Target, 6-carboxy-5,6,7,8-tetrahydropterin synthase from Myxococcia: MVAFRPGIVWTQISHRRRNLQRPLYLPWRHTLMKRFGIRVDKQYFNFGSAHFLLFPDGTREELHGHNYQCTVDVIGALGDGDVVLDFIPFKPIVKQCCDELDHLTLLPRDSKWLTITEHEKEIEVWHGEDRFIFPKRDVRILPIPNTSSERLAEFIAGEILKRTRKMLPTTQIHSIRVSVQESPGQAGIFEETLTD

Starting binder, a 122-residue nanobody: QVQLVESGGGLVQAGGSLRLSCAASGSVSGILTVGWYRQAPGKQRELVAVISRTGSTAYADSVEGRSTISSDNAKNTVYLQLSSLKPEDTAVYYCNASAGGRSGLEPLEHYWGQGTQVTVSS

Computed backbone of the complex, before any changes:
Amino acid sequence: MVAFRPGIVWTQISHRRRNLQRPLYLPWRHTLMKRFGIRVDKQYFNFGSAHFLLFPDGTREELHGHNYQCTVDVIGALGDGDVVLDFIPFKPIVKQCCDELDHLTLLPRDSKWLTITEHEKEIEVWHGEDRFIFPKRDVRILPIPNTSSERLAEFIAGEILKRTRKMLPTTQIHSIRVSVQESPGQAGIFEETLTD
Amino acid sequence: QVQLVESGGGLVQAGGSLRLSCAASGSVSGILTVGWYRQAPGKQRELVAVISRTGSTAYADSVEGRSTISSDNAKNTVYLQLSSLKPEDTAVYYCNASAGGRSGLEPLEHYWGQGTQVTVSS
């Protein structure tokens, strides 16, 4: 019981609380200090892609490529068998998400600096006076504003979550963290907490 | 639009082999990956194997060493060869293709076949 000063409106903690804090009642609050998770980081979680960044002043770097490597961490509740999720079906989900980016030029649909026009067999891209033309089969247009490693990590995390919820519906994922390494020692990271 | 038709399922004795086929038609040039999934009664659907448009493959641990996914691009067909079959391999097997995402307005789509039953008797 929290002691209250005279003249203050008591809120019953009284007990009673609630709820903003569904997972917080309070055995769960004690177990917040315990967090269980898994990591998958197989070498085949990779994709080789071309891209360019747009900078805040509206300038662009030259088109180039990276051999990206993906690592995924999931924090969640222990289910049956004291595991967060089953690795066996999860690893192929991550692999497929990576393969869908592999050997492609990645373009940011939501960039305010690009004009991307689809033709019958080609994708045309303008940045200022610079023009690119790509065969459609060589391109993937992503719903992100820039193709930074952080935004690629965010995109991949969304795809993994969507498929995991569909394929592994009994898992209770509390957070996901995706690391997209563009070169050794350099990675963009996206992390999202999923408390609902 | 992509249409997928699975075939090659059936009843087989434990220790036997089976080759599943997934024939793709429609806008097949937009396919990025093809995967095989399975769902046993009372269990969740699981990915079994995937092949990318560049020929890269991955397998679920439960079938690694006993399965091969391959493609015949001339026939627009992806195969899953299963060997050393076990009763726990009994399931409906589904083909999945991911395709699209080249238009800025259209997301990547997943297409599914109707499934083919594999039953492994002991």
């Amino acid at each position: 019981m929290v002691a209250f000063r005279p003249g203050i409106v008591w809120t019953q903690i009284s007990h009673r609380r609630r709820n903003l804090q569904r997972p917080l009642y309070l055995p769960w609050r004690h177990t917040l200090m315990k967090r269980f998770g898994i990591r998958v980081d197989k070498q085949y979680f990779n994709f080789g892609s071309a891209h360019f960044l747009l900078f805040p002043d509206g300038t662009r770097e030259e088109l180039h490529g990276h051999n990206y490597q993906c690592t995924v961490d999931v924090i969640g509740a222990l289910g049956d068998g004291d595991v967060v999720l089953d690795f066996i079906p999860f690893k192929p989900i991550v692999k497929q998400c990576c393969d869908e980016l592999d050997h492609l030029t990645l373009l940011p649909r939501d960039s305010k600096w690009l004009t991307i026009t689809e033709h019958e067999k080609e994708i045309e891209v303008w940045h200022g006076e610079d023009r690119f033309i790509f065969p459609k089969r060589d391109v993937r247009i992503l719903p992100i504003p820039n193709t930074s490693s952080e935004r690629l990590a965010e995109f991949i995390a969304g795809e993994i979550l969507k498929r995991t919820r569909k394929m592994l519906p009994t898992t209770q994922i509390h957070s996901i963290r995706v690391s997209v390494q563009e070169s050794p020692g350099q990675a963009g990271i996206f992390e999202e907490t999923l408390t609902d | 639009q992509v249409q997928l038709v699975e075939s090659g399922g059936g009843l087989v004795q434990a220790g036997g082999s089976l080759r599943l086929s997934c024939a793709a038609s429609g806008s097949v040039s937009g396919i990025l990956t093809v995967g095989w999934y399975r769902q046993a009664p009372g269990k969740q659907r699981e990915l079994v194997a995937v092949i990318s448009r560049t020929g890269s493959t991955a397998y679920a641990d439960s079938v690694e060493g006993r399965s091969t996914i391959s493609s015949d691009n001339a026939k627009n067909t992806v195969y899953l060869q299963l060997s050393s079959l076990k009763p726990e391999d009994t399931a409906v097997y589904y083909c999945n293709a991911s395709a699209g995402g080249r238009s800025g307005l259209e997301p990547l789509e997943h297409y599914w076949g109707q499934g083919t039953q594999v039953t492994v008797s002991s």

Residues were numbered sequentially along each chain, not by an antibody scheme. All structures and changes in binding were computed, and none was measured.

The site centered on a polar target helix bearing Lys95, Gln96, Asp99 and Glu100, which all three binder CDRs contacted. CDR2 also reached the target loop at Asp102 and His103, while CDR3 extended to target Glu118, Arg137, Arg140 and Ile141. Each round was compared with the incumbent, the best design up to that point.

## Round 1: p.Arg102Met

Binder Arg102, in CDR3, lay against target Arg137. Next to the incumbent, the p.Arg102Met variant was predicted to bind about equally well and was not kept. Methionine only grazed target Glu118, and binder Arg53 lost its hydrogen bond to the target His103 backbone. The pairing of two positively charged arginines apparently contributed little on balance.

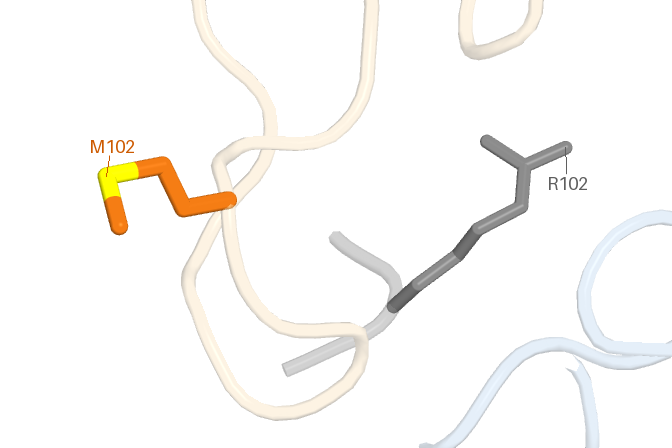
The p.Arg102Met swap, with the old binder overlaid on the new pose, the old side chain gray and the new one orange; target residues, blue in close-ups, were too distant to draw. Only one of the repeated predictions is pictured each time, with dashes for its possible hydrogen bonds; the text follows the consensus of the predictions, so the two can differ.

## Round 2: p.Ser98Leu

Binder Ser98, in CDR3, sat against target Glu100 and hydrogen-bonded to it. In the prediction, p.Ser98Leu strongly disfavored binding and was discarded. The variant could not be placed reliably on the target. Leucine probably cost the hydrogen bond while crowding a carboxylate with nonpolar bulk.

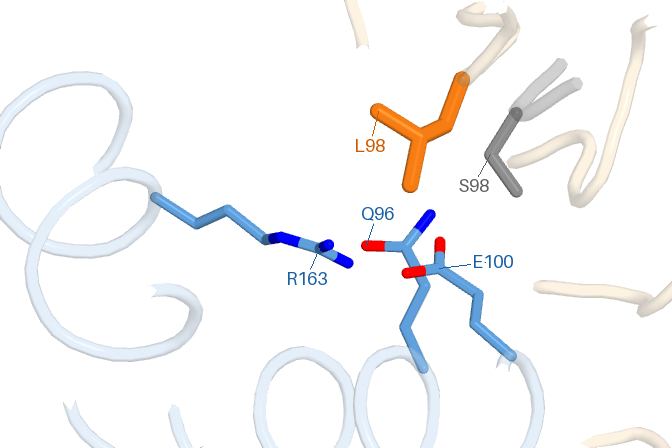
The p.Ser98Leu swap with target Gln96, Glu100 and Arg163.

## Round 3: p.His110Phe

Binder His110, in CDR3, lightly touched target Gln96, Glu100 and Arg163. Binding was modelled for p.His110Phe, which hurt it, so the incumbent stood. The binding geometry became uncertain. A wholly nonpolar ring may have suited these polar neighbors less well than histidine did.

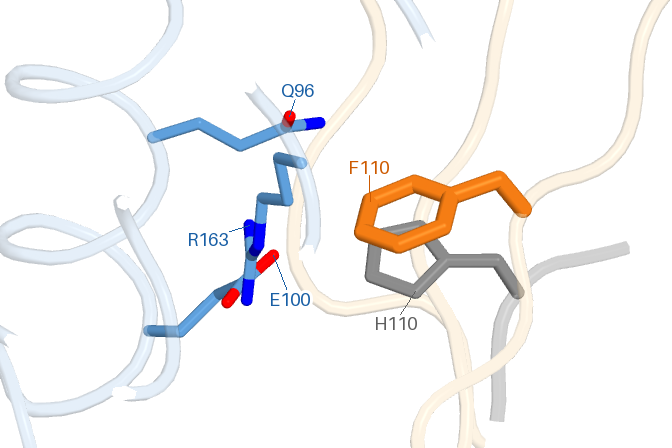
The p.His110Phe swap with target Gln96, Glu100 and Arg163.

## Round 4: p.Ser103Phe

Binder Ser103, in CDR3, hydrogen-bonded to target Glu118. With p.Ser103Phe, predicted binding got much worse, and serine was retained. No dependable complex emerged. Phenylalanine could not donate a side-chain hydrogen bond to the glutamate and was probably too large for the space.

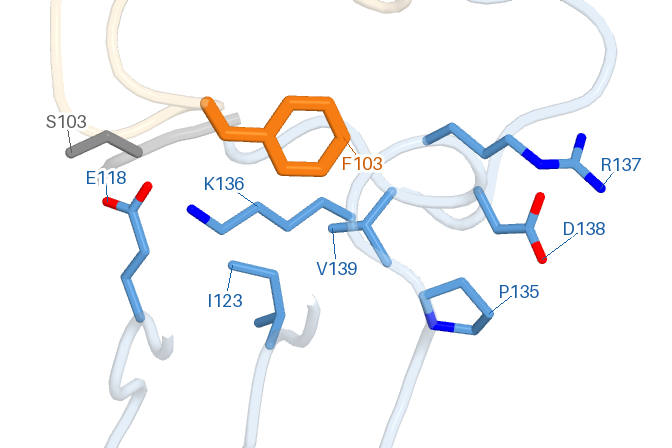
The p.Ser103Phe swap with target Glu118, Ile123 and the stretch from Pro135 to Val139.

## Round 5: p.Arg53Ser

Binder Arg53, in CDR2, hydrogen-bonded to the backbone of target Asp102, His103 and Arg137. For predicted binding, p.Arg53Ser was detrimental and was rejected. The binder's placement was left in doubt. Arginine's long side chain can donate to several backbone carbonyls at once, and serine was presumably too short to bridge these separate target segments.

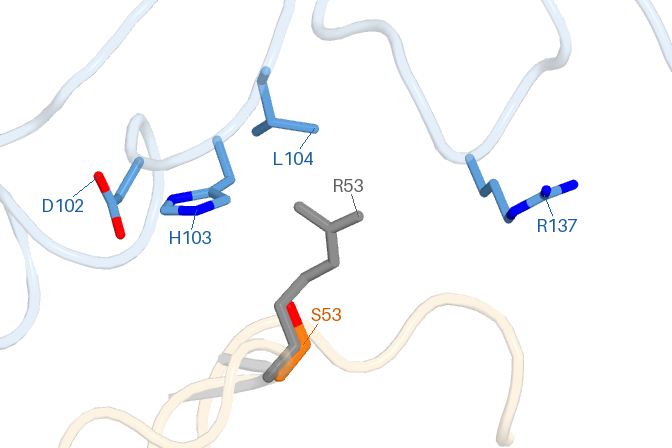
The p.Arg53Ser swap with target Asp102, His103, Leu104 and Arg137.

## Round 6: p.Ser103His

This swap again replaced the binder serine that bonded to target Glu118. Next to the incumbent, the p.Ser103His variant was expected to bind worse and was dropped. Its orientation on the target was unresolved. Histidine can donate a hydrogen bond, which may explain why it cost less than phenylalanine, but both results suggested that the position needed a small side chain.

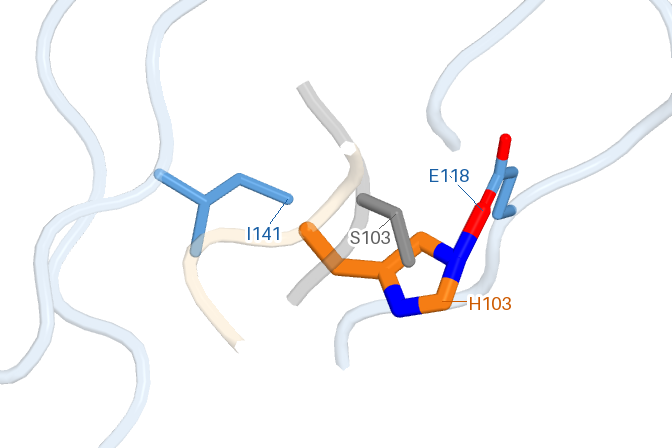
The p.Ser103His swap with target Glu118 and Ile141.

## Round 7: p.Thr33Trp

Binder Thr33, in CDR1, hydrogen-bonded to target Gln96 and rested on both Gln96 and Asp99. The p.Thr33Trp swap strongly disfavored computed binding and was not adopted. No trustworthy arrangement of the two chains resulted. An indole ring probably could not fit where threonine had sat so close to the helix.

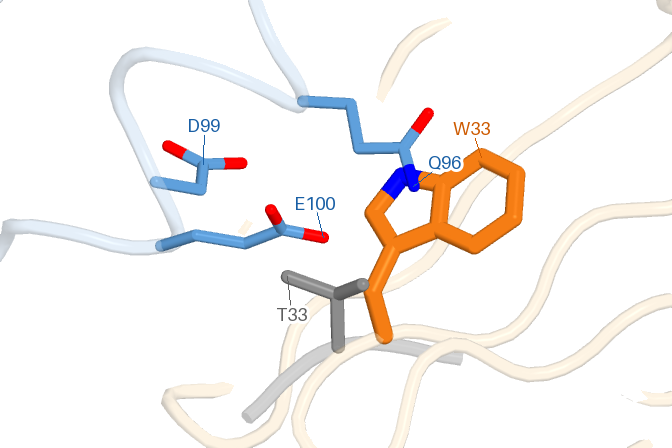
The p.Thr33Trp swap with target Gln96, Asp99 and Glu100.

## Round 8: p.Ser52Lys

Binder Ser52, in CDR2, lay against target Asp99. Binding was modelled for p.Ser52Lys, which hurt it severely, leaving the incumbent in place. The modelled complex was too uncertain to interpret. Although lysine complemented the aspartate's charge, its length probably could not be accommodated at such close range.

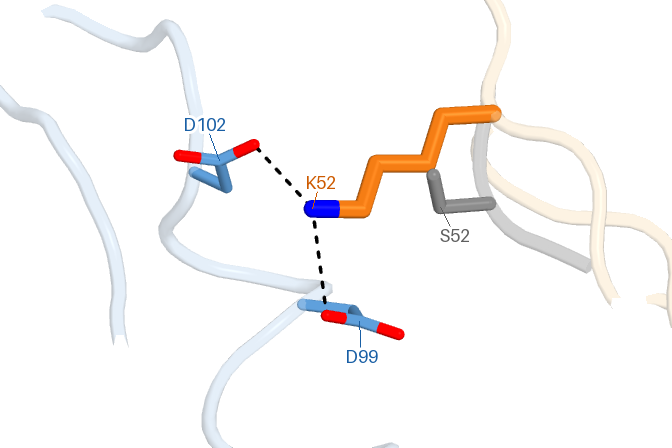
The p.Ser52Lys swap with target Asp99 and Asp102.

## Round 9: p.Gly104Leu

Binder Gly104, in CDR3, made only glancing contact with target Arg109, Glu118 and Ile141. With p.Gly104Leu, predicted binding got better, and the variant became the incumbent. Leucine packed against target Ile116 and Ile141, and its backbone hydrogen-bonded to Glu118. It likely covered a hydrophobic patch that glycine had left unused, and it may also have reduced the loop's flexibility.

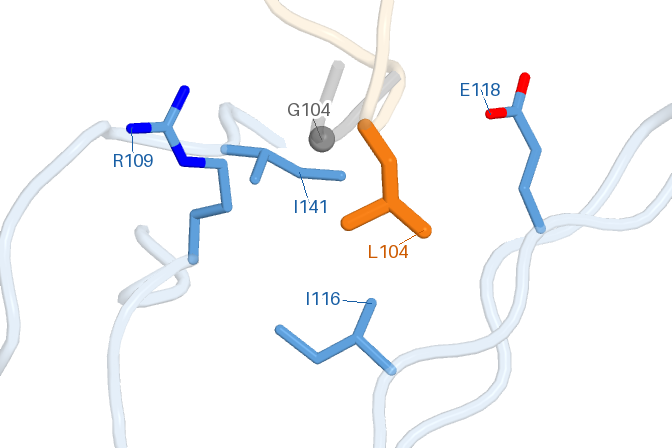
The p.Gly104Leu swap with target Arg109, Ile116, Glu118 and Ile141.

## Round 10: p.His110Ser

Binder His110 still skimmed target Gln96, Glu100 and Arg163. For predicted binding, p.His110Ser was roughly neutral and was not carried forward. Serine made no lasting target contact, and binder Thr33 ceased to touch target Asp99. The histidine thus seemed dispensable, and the earlier penalty for phenylalanine more likely reflected what that residue introduced.

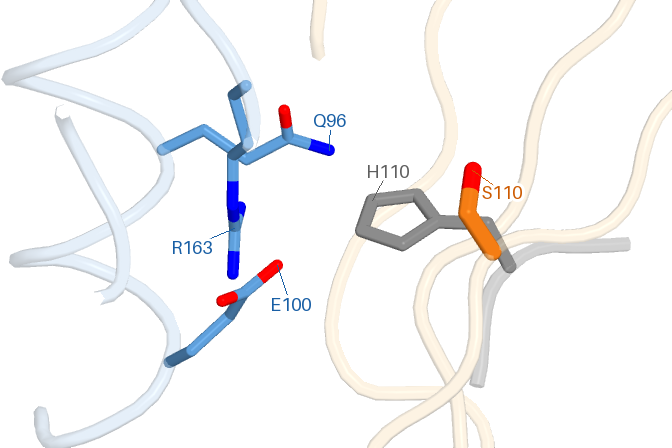
The p.His110Ser swap with target Gln96, Glu100 and Arg163.

## Round 11: p.Ser56Trp

Binder Ser56, in CDR2, hydrogen-bonded to target Lys95. Next to the incumbent, the p.Ser56Trp variant was predicted to bind worse and was set aside. Tryptophan instead stacked against target His103 and hydrogen-bonded to it. Binder Leu104 gained contact with target Ile123 and Lys136, as did binder Leu105 with target Ile141. However, binder Thr33, Ser52 and Arg53 lost their packing against target Gln96, Asp99 and Leu104, respectively. The large ring may have loosened the fit along the helix by more than the new contacts repaid.

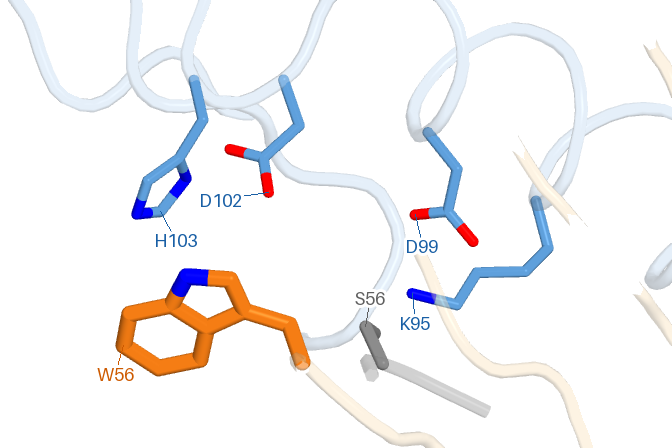
The p.Ser56Trp swap with target Lys95, Asp99, Asp102 and His103.

## Round 12: p.Arg102Pro

In the incumbent, binder Arg102 rested on target Arg137. The p.Arg102Pro swap favored predicted binding and was carried forward alongside p.Gly104Leu. Proline itself barely reached target Glu118 and Lys136. Binder Leu104 added packing against target Ile123 and Lys136, and binder Leu105 against target Ile141. Binder Gly101 lost its backbone bonds to target Arg140 and Ile141, and binder Arg53 lost contact with target Leu104.

Methionine had also removed the charge, without benefit, although before Leu104 was present. Proline may therefore have acted by constraining the loop in a shape that seated the leucines. The same leucine contacts had appeared in round 11, so they did not by themselves guarantee a gain.

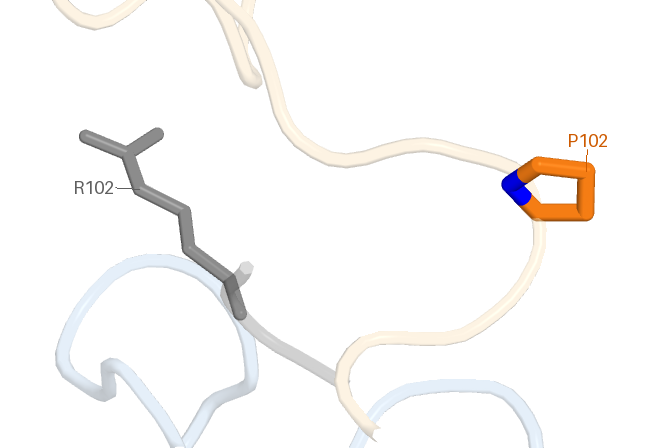
The p.Arg102Pro swap, with the old binder overlaid on the new pose and no target residue near enough to draw.

## Round 13: p.Val50Asn

Binder Val50, in CDR2, packed against target Lys95 and Gln96. Binding was modelled for p.Val50Asn, which helped it, and the swap joined the incumbent. Asparagine stayed against Lys95 and added a hydrogen bond to it. Binder Thr54 gained a bond to target Asp102, binder Asn96 bonded to target Gln96, and binder Ser56 now bound target Lys95 through its backbone instead of its side chain. Binder framework residues Tyr37 and Gln44 lost contact with target Met167 and Pro169. A compact amide probably matched this polar helix face better than valine, which could offer no side-chain hydrogen bond.

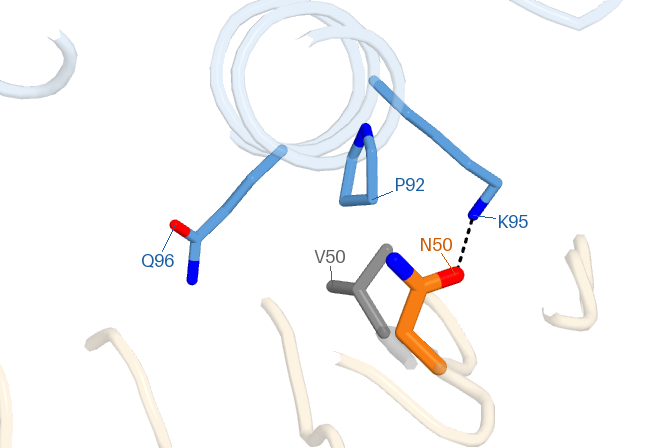
The p.Val50Asn swap with target Pro92, Lys95 and Gln96.

## Round 14: p.Leu105Phe

Binder Leu105, in CDR3, lay on target Ile141. With p.Leu105Phe, predicted binding stayed about where it was, and leucine was kept. Phenylalanine retained that contact and also reached target Arg109, Ile116 and Glu118. The position evidently had room for a ring, but the contacts did not explain why broader coverage brought no gain.

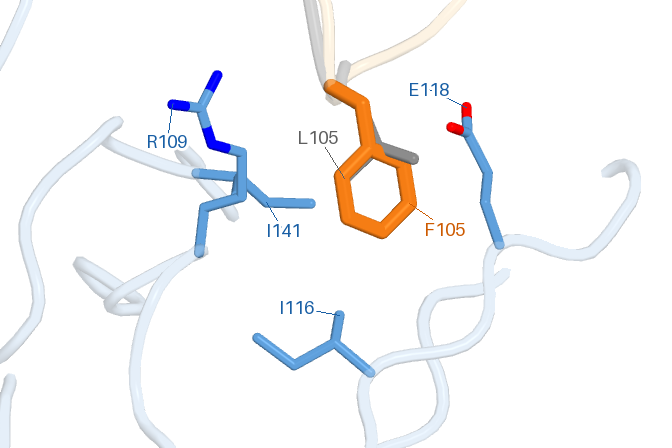
The p.Leu105Phe swap with target Arg109, Ile116, Glu118 and Ile141.

## Round 15: p.Gly100Leu

Binder Gly100, in CDR3, had no persistent contact with the target. For computed binding, p.Gly100Leu was about neutral, so the incumbent remained. Leucine settled against target Arg137. Binder Leu32 gained contact with target Leu104, binder Leu104 reached target Val139, and the backbone of binder Pro102 bonded to target Lys136. Why these additions gave no advantage was unclear, though a charged arginine may have offered leucine less than the isoleucines did in round 9.

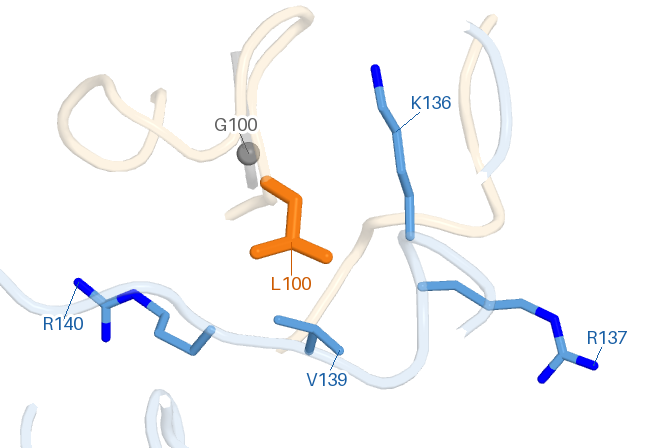
The p.Gly100Leu swap with target Lys136, Arg137, Val139 and Arg140.

## Round 16: p.His110Asp

Binder His110 remained in marginal contact with target Gln96, Glu100 and Arg163. Next to the incumbent, the p.His110Asp variant was predicted to bind worse and was rejected. Aspartate formed a salt bridge with target Lys166, binder Thr33 shifted from target Asp99 to a hydrogen bond with Glu100, and binder Tyr37 regained target Met167. Meanwhile, binder Asn50 lost its bond to target Lys95, and binder Arg53 lost its bond to the target Arg137 backbone. A negative charge near Glu100 may have displaced the binder. Together, the swaps here suggested tolerance for polar, uncharged residues.

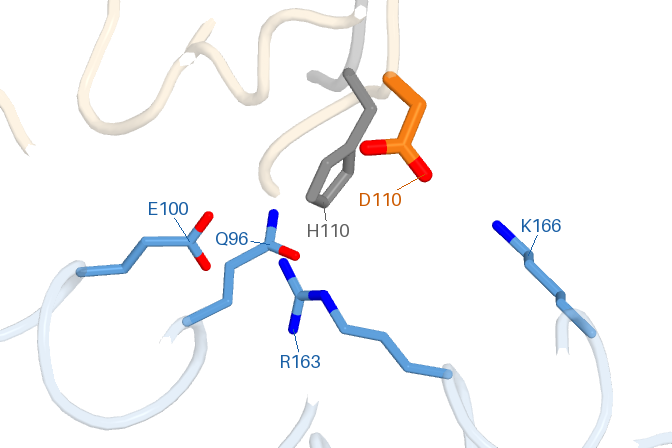
The p.His110Asp swap with target Gln96, Glu100, Arg163 and Lys166.

## Final design

The best design overall carried p.Val50Asn + p.Arg102Pro + p.Gly104Leu. It was predicted to bind far better than the starting nanobody, with a confidently modelled interface.

Final sequence: QVQLVESGGGLVQAGGSLRLSCAASGSVSGILTVGWYRQAPGKQRELVANISRTGSTAYADSVEGRSTISSDNAKNTVYLQLSSLKPEDTAVYYCNASAGGPSLLEPLEHYWGQGTQVTVSS

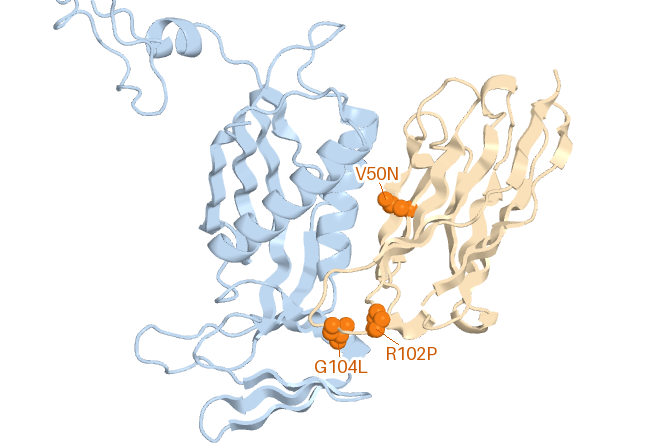
The whole final complex, with the target pale blue, the binder pale orange and the side chains that differ from the start as orange spheres.

## Requirements of the site

Along the target helix, the predictions favored compact polar binder residues: Asn50 at target Lys95, Thr33 at Gln96, Ser52 at Asp99 and Ser98 at Glu100. They also favored the long reach of binder Arg53 to the target backbone at His103 and Arg137, and a small hydrogen-bond donor at binder position 103 for target Glu118.

Hydrophobic bulk was favored around target Ile123 and Ile141, where binder Leu104 packed, probably helped by the rigidity of binder Pro102. Either leucine or phenylalanine served at binder position 105.

The predictions argued against large side chains at binder positions 33, 52, 56, 98 and 103, against shortening binder Arg53, and against a nonpolar ring or negative charge at binder position 110. Extra contacts, even a salt bridge, did not improve predicted binding when they came at the expense of the existing fit along the helix.